The target is a ketosteroid isomerase-like protein from Bacteroidota, possibly a single domain of it.

Target sequence: MSTKELVEKYFDAIINGRFEEISMYQSPSYVRWISGEGSWPFGGFQDEQRMAQIFGIIRERFPDGLKITINSIIVEGNKAVVQIRNYAKRIDGRIYDNQIVFLITVENGLITEQKEFLDTIMVNELFCGTLT

Starting antibody Fv, with VH and VL each numbered sequentially: VH: DVQLQESGPSLVKPSQTLSLTCSVTGDSITSGYWSWIRKFPGNRLEYMGYVGFDGNTFYNPSLKSRISITRDTSKNQYYLDLNSVTTEDTATYYCANLRRTYWGQGTLVTVSA VL: DIVLTQSPATLSVTPGNSVSLSCRASQSVRYRFHWYQQKSHESPRLLIKYASELASGIPSRFSGSGSGTDFTLSINSVETEDFGMYFCQQQKSDFTTFGGGTKLEIK

This is the structural model for those sequences.
Amino acid sequence: MSTKELVEKYFDAIINGRFEEISMYQSPSYVRWISGEGSWPFGGFQDEQRMAQIFGIIRERFPDGLKITINSIIVEGNKAVVQIRNYAKRIDGRIYDNQIVFLITVENGLITEQKEFLDTIMVNELFCGTLT
Amino acid sequence: DVQLQESGPSLVKPSQTLSLTCSVTGDSITSGYWSWIRKFPGNRLEYMGYVGFDGNTFYNPSLKSRISITRDTSKNQYYLDLNSVTTEDTATYYCANLRRTYWGQGTLVTVSA
Amino acid sequence: DIVLTQSPATLSVTPGNSVSLSCRASQSVRYRFHWYQQKSHESPRLLIKYASELASGIPSRFSGSGSGTDFTLSINSVETEDFGMYFCQQQKSDFTTFGGGTKLEIK
């Protein structure tokens, strides 16, 4: 499976919420990193507890879920850059609409590194700020 | 929450096969990577290998032809078989999932004539 | 194999003082480097992940620094519960390795 094909299948699983399939594409050494370490509560490397907190925020604040659109995929060797639009309506009517870039590394047919860069001001305000 | 528990014999004779079971509760072995790690007397840790959610394995090259890691998804268990053991295989054996930060409590296996 | 060399082998400290533990990798592991604590009769406990990030539930008196080949674990104001073994680990590939450990003991 090519790097491009793997990354396309991985993001297709993410977009459609197929969580068991998502883990199938991840290496035992998989790491997820989100930009803004020290700038907002969820910047930096992720672990099980942090990811569960993020999913909890999504369930509480964005009951209709996140709508993800792939805008671009660029592949060079075992690395990919994926640009998405991540859109959601918050329960209080505010709009989350973030342009996100992923840097993906693939080793031995599996995702080993997933770095995510986004508008940290918007995500901090809408995920971590007040609801009223 | 999630618990990994090692079980098996505490005493194995040289040249025999060391066989251990890891019982997993609170998470499914149908996802992720499930490892065996051992700690020798003198506190040296050695990574032994893993079995993945798809049944694929990785083994430490130093253990290459002696090791087998298998699973039974219907029991949510995975296993270690280490063949042709010697007294140098005396260690505390842990099952673990390093990415999810799960560790068993460990079981001491002594290899002795 | 990537060899991790920990120093010192034993470190004696009076509670309340601060210490630093060293780990050197035989080749670069970038940020794929972790610190574990293991107390007697317990399983290893993740302290620091990715060289410098505290694991969940770890007190802020622990900190990690370094990248590539040279890594340091620092403990500010050591408490009696901190005595035990400390291991470094690298995870550059499927074949992870551990350092030989540093024993932190009461002076």
């Amino acid at each position: 499976m090519s790097t491009k094909e793997l990354v396309e299948k991985y993001f297709d699983a993410i977009i459609n919420g197929r969580f068991e399939e998502i883990s199938m594409y991840q290496s035992p050494s998989y790491v997820r990193w989100i930009s803004g370490e020290g700038s907002w509560p969820f910047g930096g490397f992720q672990d099980e507890q942090r990811m569960a907190q993020i999913f909890g925020i999504i369930r509480e604040r964005f009951p209709d879920g996140l709508k993800i659109t792939i805008n671009s995929i660029i592949v060079e060797g075992n690395k990919a850059v994926v640009q998405i639009r991540n859109y959601a309506k918050r329960i209080d009517g505010r709009i989350y609409d973030n342009q996100i870039v992923f840097l993906i590394t693939v080793e031995n047919g599996l995702i080993t590194e997933q770095k995510e860069f986004l508008d940290t001001i918007m995500v901090n305000e809408l995920f971590c700020g007040t609801l009223t | 929450d999630v618990q990994l528990q090692e079980s098996g014999p505490s005493l194995v004779k040289p040249s025999q096969t060391l066989s251990l079971t890891c019982s997993v509760t609170g998470d499914s072995i149908t996802s992720g990577y499930w490892s065996w790690i051992r700690k020798f007397p003198g506190n040296r840790l050695e990574y032994m290998g893993y079995v993945g959610f798809d049944g694929n394995t990785f083994y430490n090259p130093s253990l290459k032809s002696r090791i087998s890691i298998t699973r039974d998804t219907s029991k949510n268990q995975y296993y270690l078989d280490l063949n042709s053991v010697t007294t140098e295989d005396t260690a505390t054996y842990y099952c673990a999932n390093l990415r999810r930060t799960y560790w068993g409590q460990g079981t001491l296996v002594t290899v002795s004539a | 194999d990537i060899v991790l060399t920990q120093s010192p082998a034993t470190l004696s400290v009076t509670p309340g003082n601060s210490v630093s533990l060293s780990c050197r990798a035989s080749q670069s592991v970038r940020y794929r480097f972790h610190w574990y604590q293991q107390k007697s009769h317990e399983s290893p406990r993740l302290l620091i992940k990715y060289a410098s990030e505290l694991a969940s539930g770890i007190p802020s008196r622990f900190s990690g620094s370094g990248s590539g080949t040279d890594f340091t674990l620092s403990i500010n104001s050591v408490e009696t519960e901190d005595f035990g073994m400390y291991f470094c680990q690298q995870q550059k590939s499927d074949f992870t390795t551990f350092g030989g450990g540093t024993k932190l003991e009461i002076k």

All structures and effects are computed rather than measured, with each effect drawn from a comparison of predicted interfaces.

## Round 1: VH position 31

VH S31->I is predicted to leave the binder's hold on the target looser than that of the parent, the best design so far. The serine, in CDR-H1, makes no lasting contact, and the isoleucine variant cannot be placed reliably on the target. A branched hydrocarbon may be awkward here, but the contacts offer no explanation. The starting design remains the parent.

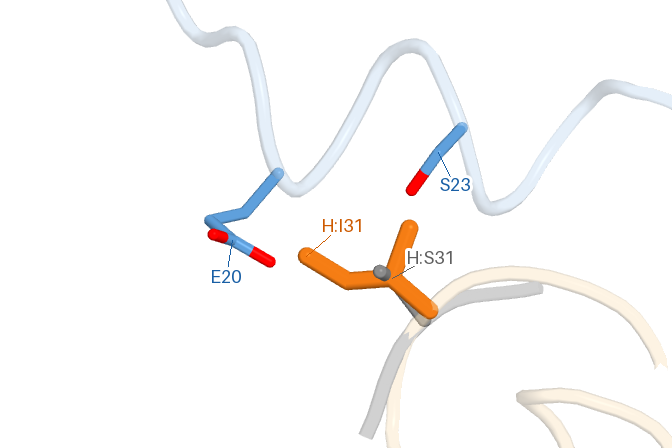
VH S31->I, overlaid on the parent's pose near target E20 and S23, with the old side chain gray, the new one orange and target residues blue. Throughout, dashed lines are the polar contacts of just the one model drawn; a bond that most other predictions lack is treated as absent in the text.

## Round 2: VH position 99

Under VH R99->K, predicted affinity goes up. The CDR-H3 arginine hydrogen-bonds to target Q26 and rests against target Y30. Lysine gives up the bond to Q26 and bonds to the backbone of Y30 instead. Since both residues are positive, the gain presumably comes from geometry: a compact amine may reach this backbone more easily than a broad guanidinium group. K99 is carried forward.

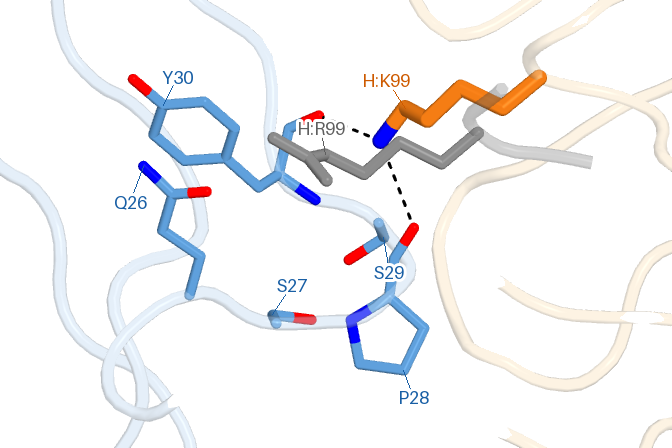
VH R99->K beside target Q26, S27, P28, S29 and Y30.

## Round 3: VL positions 53 and 91

Bearing VL E53->Q/Q91->F, the binder is expected to bind more strongly. In CDR-L2, E53 forms a salt bridge with target R50 but also lies near the like charge of target E37. Neutral glutamine sheds both interactions, settling against target F45 and hydrogen-bonding to its backbone. VL Y50 also gains a bond to the backbone of target Q46.

In CDR-L3, Q91 only grazes target S29, while phenylalanine brushes both S29 and target V31. Relief of repulsion, new backbone bonds and added nonpolar surface could all contribute, and neither mutation can be credited alone. Both enter the parent.

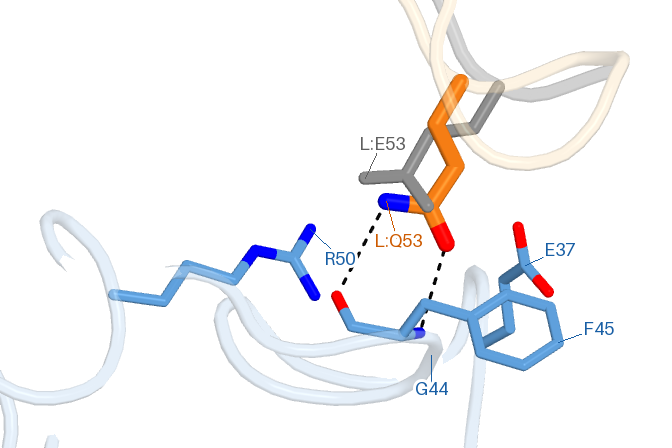
VL E53->Q with target E37, G44, F45 and R50.

## Round 4: VH position 31

VH S31->I, now made in the updated parent, is likely to be about neutral for binding. Where serine has no persistent partner, isoleucine leans against E20 in a target helix. Nonpolar contact with a charged surface residue may be worth little. In neither background does isoleucine help, and S31 stays.

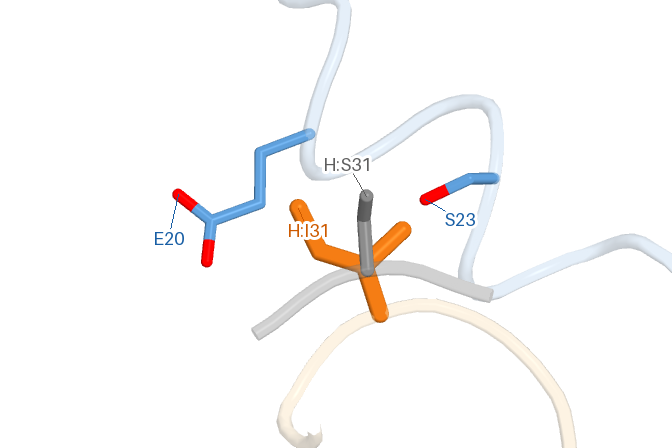
VH S31->I near target E20 and S23.

## Round 5: VL position 31

VL Y31->L leaves the modelled hold on the target far looser. This CDR-L1 tyrosine lies against target V31 and F45 and hydrogen-bonds to target E113. With leucine, no dependable binding arrangement emerges. Leucine keeps the hydrophobic character but lacks the flat ring and the hydroxyl, which suggests that this site needs a residue able to cover a nonpolar patch and reach a polar partner at once. The parent keeps Y31.

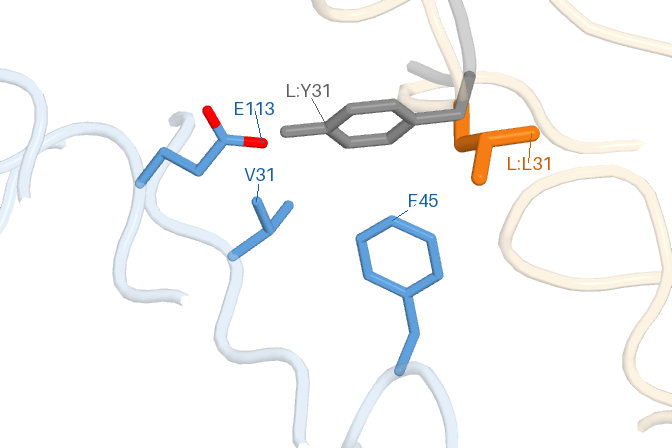
VL Y31->L with target V31, F45 and E113.

## Round 6: VL position 32

Under VL R32->Q, computed affinity goes down. The CDR-L1 arginine hydrogen-bonds to the backbones of target S29 and T112, bonds further to S29, and lies against target V31. Glutamine retains only the contact with V31. The neighboring VL Y31 also loses its contact with target V31 and its bond to target E113, although VL F91 sits more closely on S29.

Arginine's length and spread of hydrogen-bond donors probably let it bridge a target loop and strand while steadying the tyrosine beside it. R32 is retained.

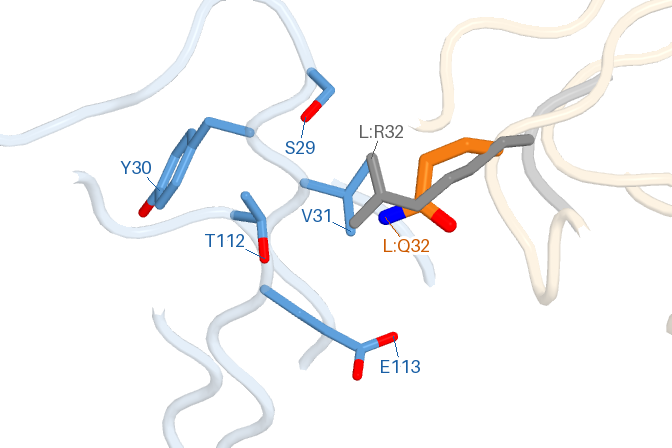
VL R32->Q with target S29, Y30, V31, T112 and E113.

## Round 7: VH position 33

Bearing VH Y33->I, the binder is predicted to bind much less strongly. The CDR-H1 tyrosine covers S27 and P28 in a target loop and hydrogen-bonds to the backbone of target Q26. The isoleucine variant has no reliable position on the target. Aromatic rings stack well against proline, and a short, branched side chain probably replaces neither that surface nor the bond. The mutation is dropped.

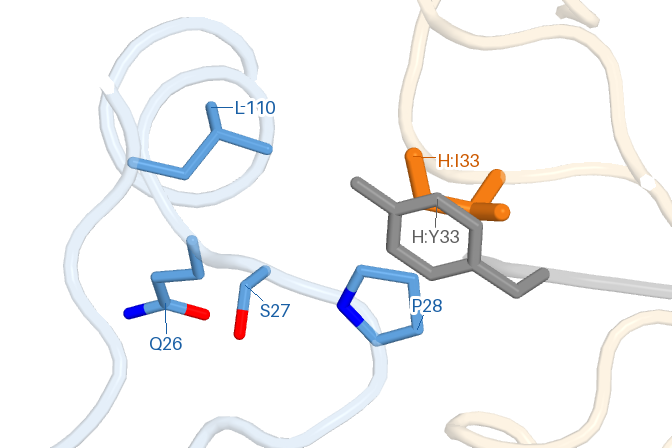
VH Y33->I with target Q26, S27, P28 and L110.

## Round 8: VL positions 93 and 94

VL S93->Y/D94->L is likely to be strongly detrimental to binding. In the parent these CDR-L3 residues make only glancing contact, S93 with target S29 and D94 with target P28. The variant yields no trustworthy model of the complex. Bulkier, more hydrophobic side chains may crowd the target loop or reshape CDR-L3, but the loss cannot be assigned to either mutation. Neither is kept.

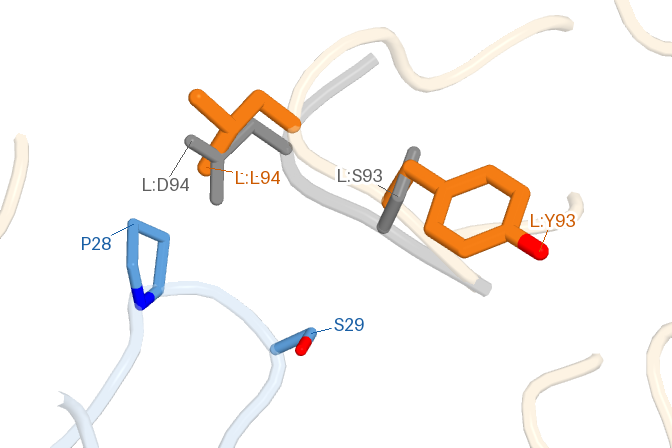
VL S93->Y/D94->L beside target P28 and S29.

## Round 9: VH position 33

VH Y33->F leaves the predicted hold on the target looser. Phenylalanine still covers target S27 and P28, but without a hydroxyl it cannot bond to the backbone of target Q26. VH K99 also loses its bond to the backbone of target Y30. The setback is smaller than with isoleucine, suggesting that the ring supports the binding arrangement and the hydroxyl refines it. Tyrosine stays.

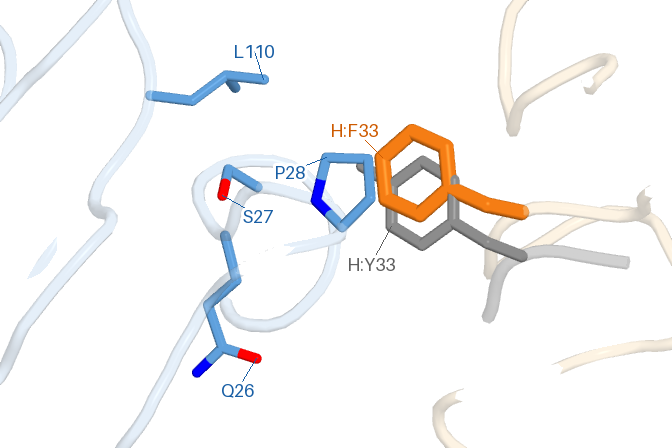
VH Y33->F with target Q26, S27, P28 and L110.

## Round 10: VH position 100

Under VH R100->L, modelled affinity holds roughly steady. The CDR-H3 arginine lies against target E48 and forms a salt bridge with it, whereas leucine finds no regular partner. VH L98 gains contact with target P28, but VH Y33 loses its bond to target Q26 and its contact with S27, and VH K99 no longer rests against target Y30.

The new contact may offset these losses, though the contacts do not readily explain so even a result. The parent keeps R100.

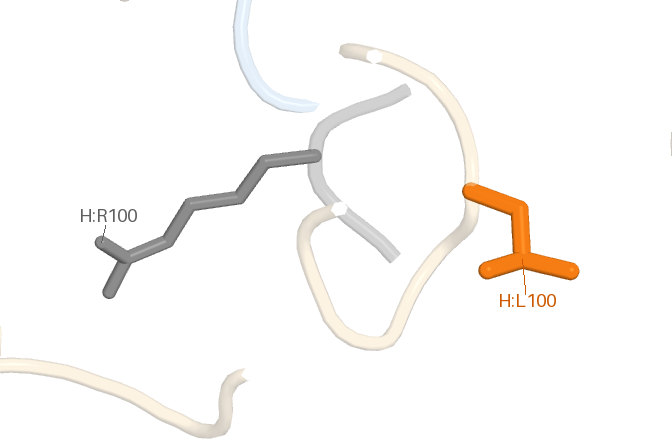
VH R100->L, with the parent overlaid on the variant's pose and no target residue near enough to draw.

## Round 11: VH position 99

Bearing VH K99->Q, the binder is expected to bind more strongly. Lysine rests against target Y30 and bonds to its backbone, while glutamine makes the same kinds of contact with target P28. Positive charge is evidently not required here. Taken with arginine and lysine, the result suggests that a well-placed backbone bond matters more, and a neutral amide may be easier to withdraw from water. Q99 joins the parent.

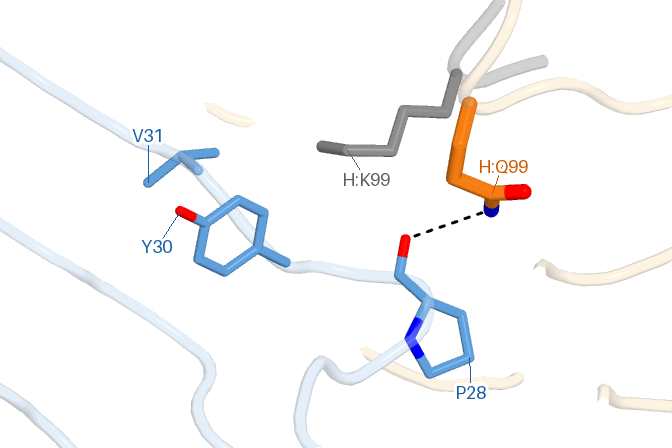
VH K99->Q with target P28, Y30 and V31.

## Round 12: VL position 33

VL F33->L is likely to be about neutral for binding. Neither side chain at this CDR-L1 position engages the target consistently. VL Y31 gains close contact with target E113, while VL K49 no longer lies against target D47. These indirect shifts may cancel, and F33 is kept.

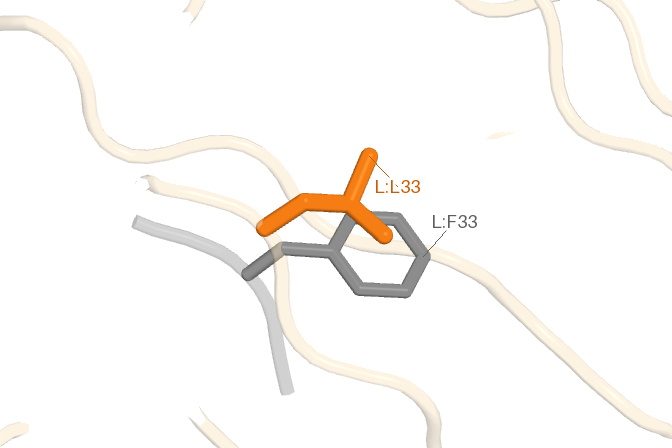
VL F33->L, with no target residue close enough to show.

## Round 13: VL position 30

VL R30->E leaves the computed hold on the target tighter. The CDR-L1 arginine forms a salt bridge with target E113 but also sits near the positive target K115. Glutamate makes no sustained contact, so the gain cannot be traced to a new bond. Repulsion from K115 may have cost more than the salt bridge supplied. E30 is carried forward.

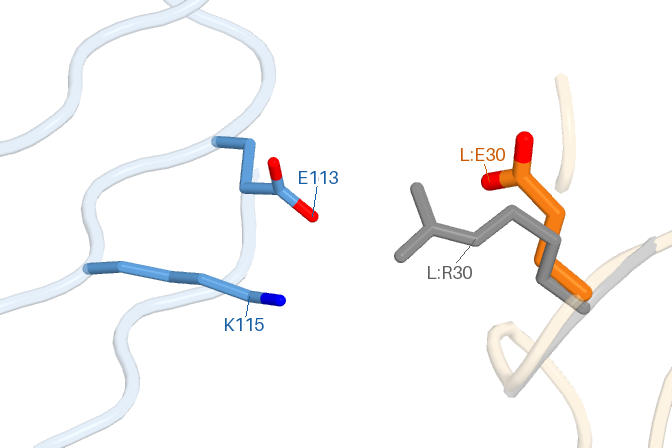
VL R30->E near target E113 and K115.

## Round 14: VH position 58 and VL position 95

Under VH F58->L/VL F95->L, predicted affinity is essentially unchanged. These positions, in CDR-H2 and CDR-L3, have no lasting contact with the target as either phenylalanine or leucine, which probably explains why the pair is tolerated. The parent stands.

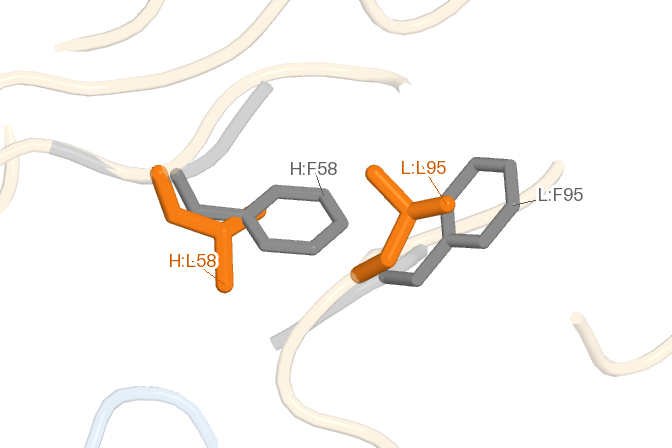
VH F58->L/VL F95->L, with no target residue within drawing range.

## The resulting design

The best design carries VH R99->Q and VL R30->E/E53->Q/Q91->F. It is predicted to bind far better than the starting antibody, with moderate confidence in the modelled interface.

Final sequence: VH: DVQLQESGPSLVKPSQTLSLTCSVTGDSITSGYWSWIRKFPGNRLEYMGYVGFDGNTFYNPSLKSRISITRDTSKNQYYLDLNSVTTEDTATYYCANLQRTYWGQGTLVTVSA VL: DIVLTQSPATLSVTPGNSVSLSCRASQSVEYRFHWYQQKSHESPRLLIKYASQLASGIPSRFSGSGSGTDFTLSINSVETEDFGMYFCQQFKSDFTTFGGGTKLEIK

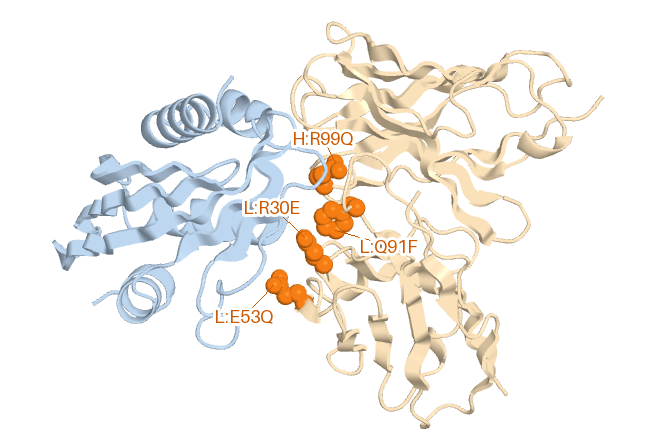
The whole final complex, with the target pale blue, the binder pale orange and side chains that differ from the start as orange spheres.

The predictions favor a binder that grips the target's Q26 to S29 loop and the patch formed by V31 and F45. VH 33 wants tyrosine, with its ring on the loop and its hydroxyl at the backbone, and VH 99 does best with glutamine among the residues tried. VL 31 wants tyrosine to span the patch and reach target E113, and VL 32 wants arginine to bridge the backbones of target S29 and T112. VL Q53 and F91 are favored as a pair. VH Y50 and F53 and VL K49 and Y50 also contact the target, but their importance is untested.

Salt bridges appear less valuable than well-placed rings and backbone bonds, especially when a like charge lies nearby, as it does for VL R30 and E53. The predictions argue against aliphatic replacements for VH Y33 or VL Y31, removing the hydroxyl of VH Y33, shortening VL R32, and enlarging VL 93 and 94 together.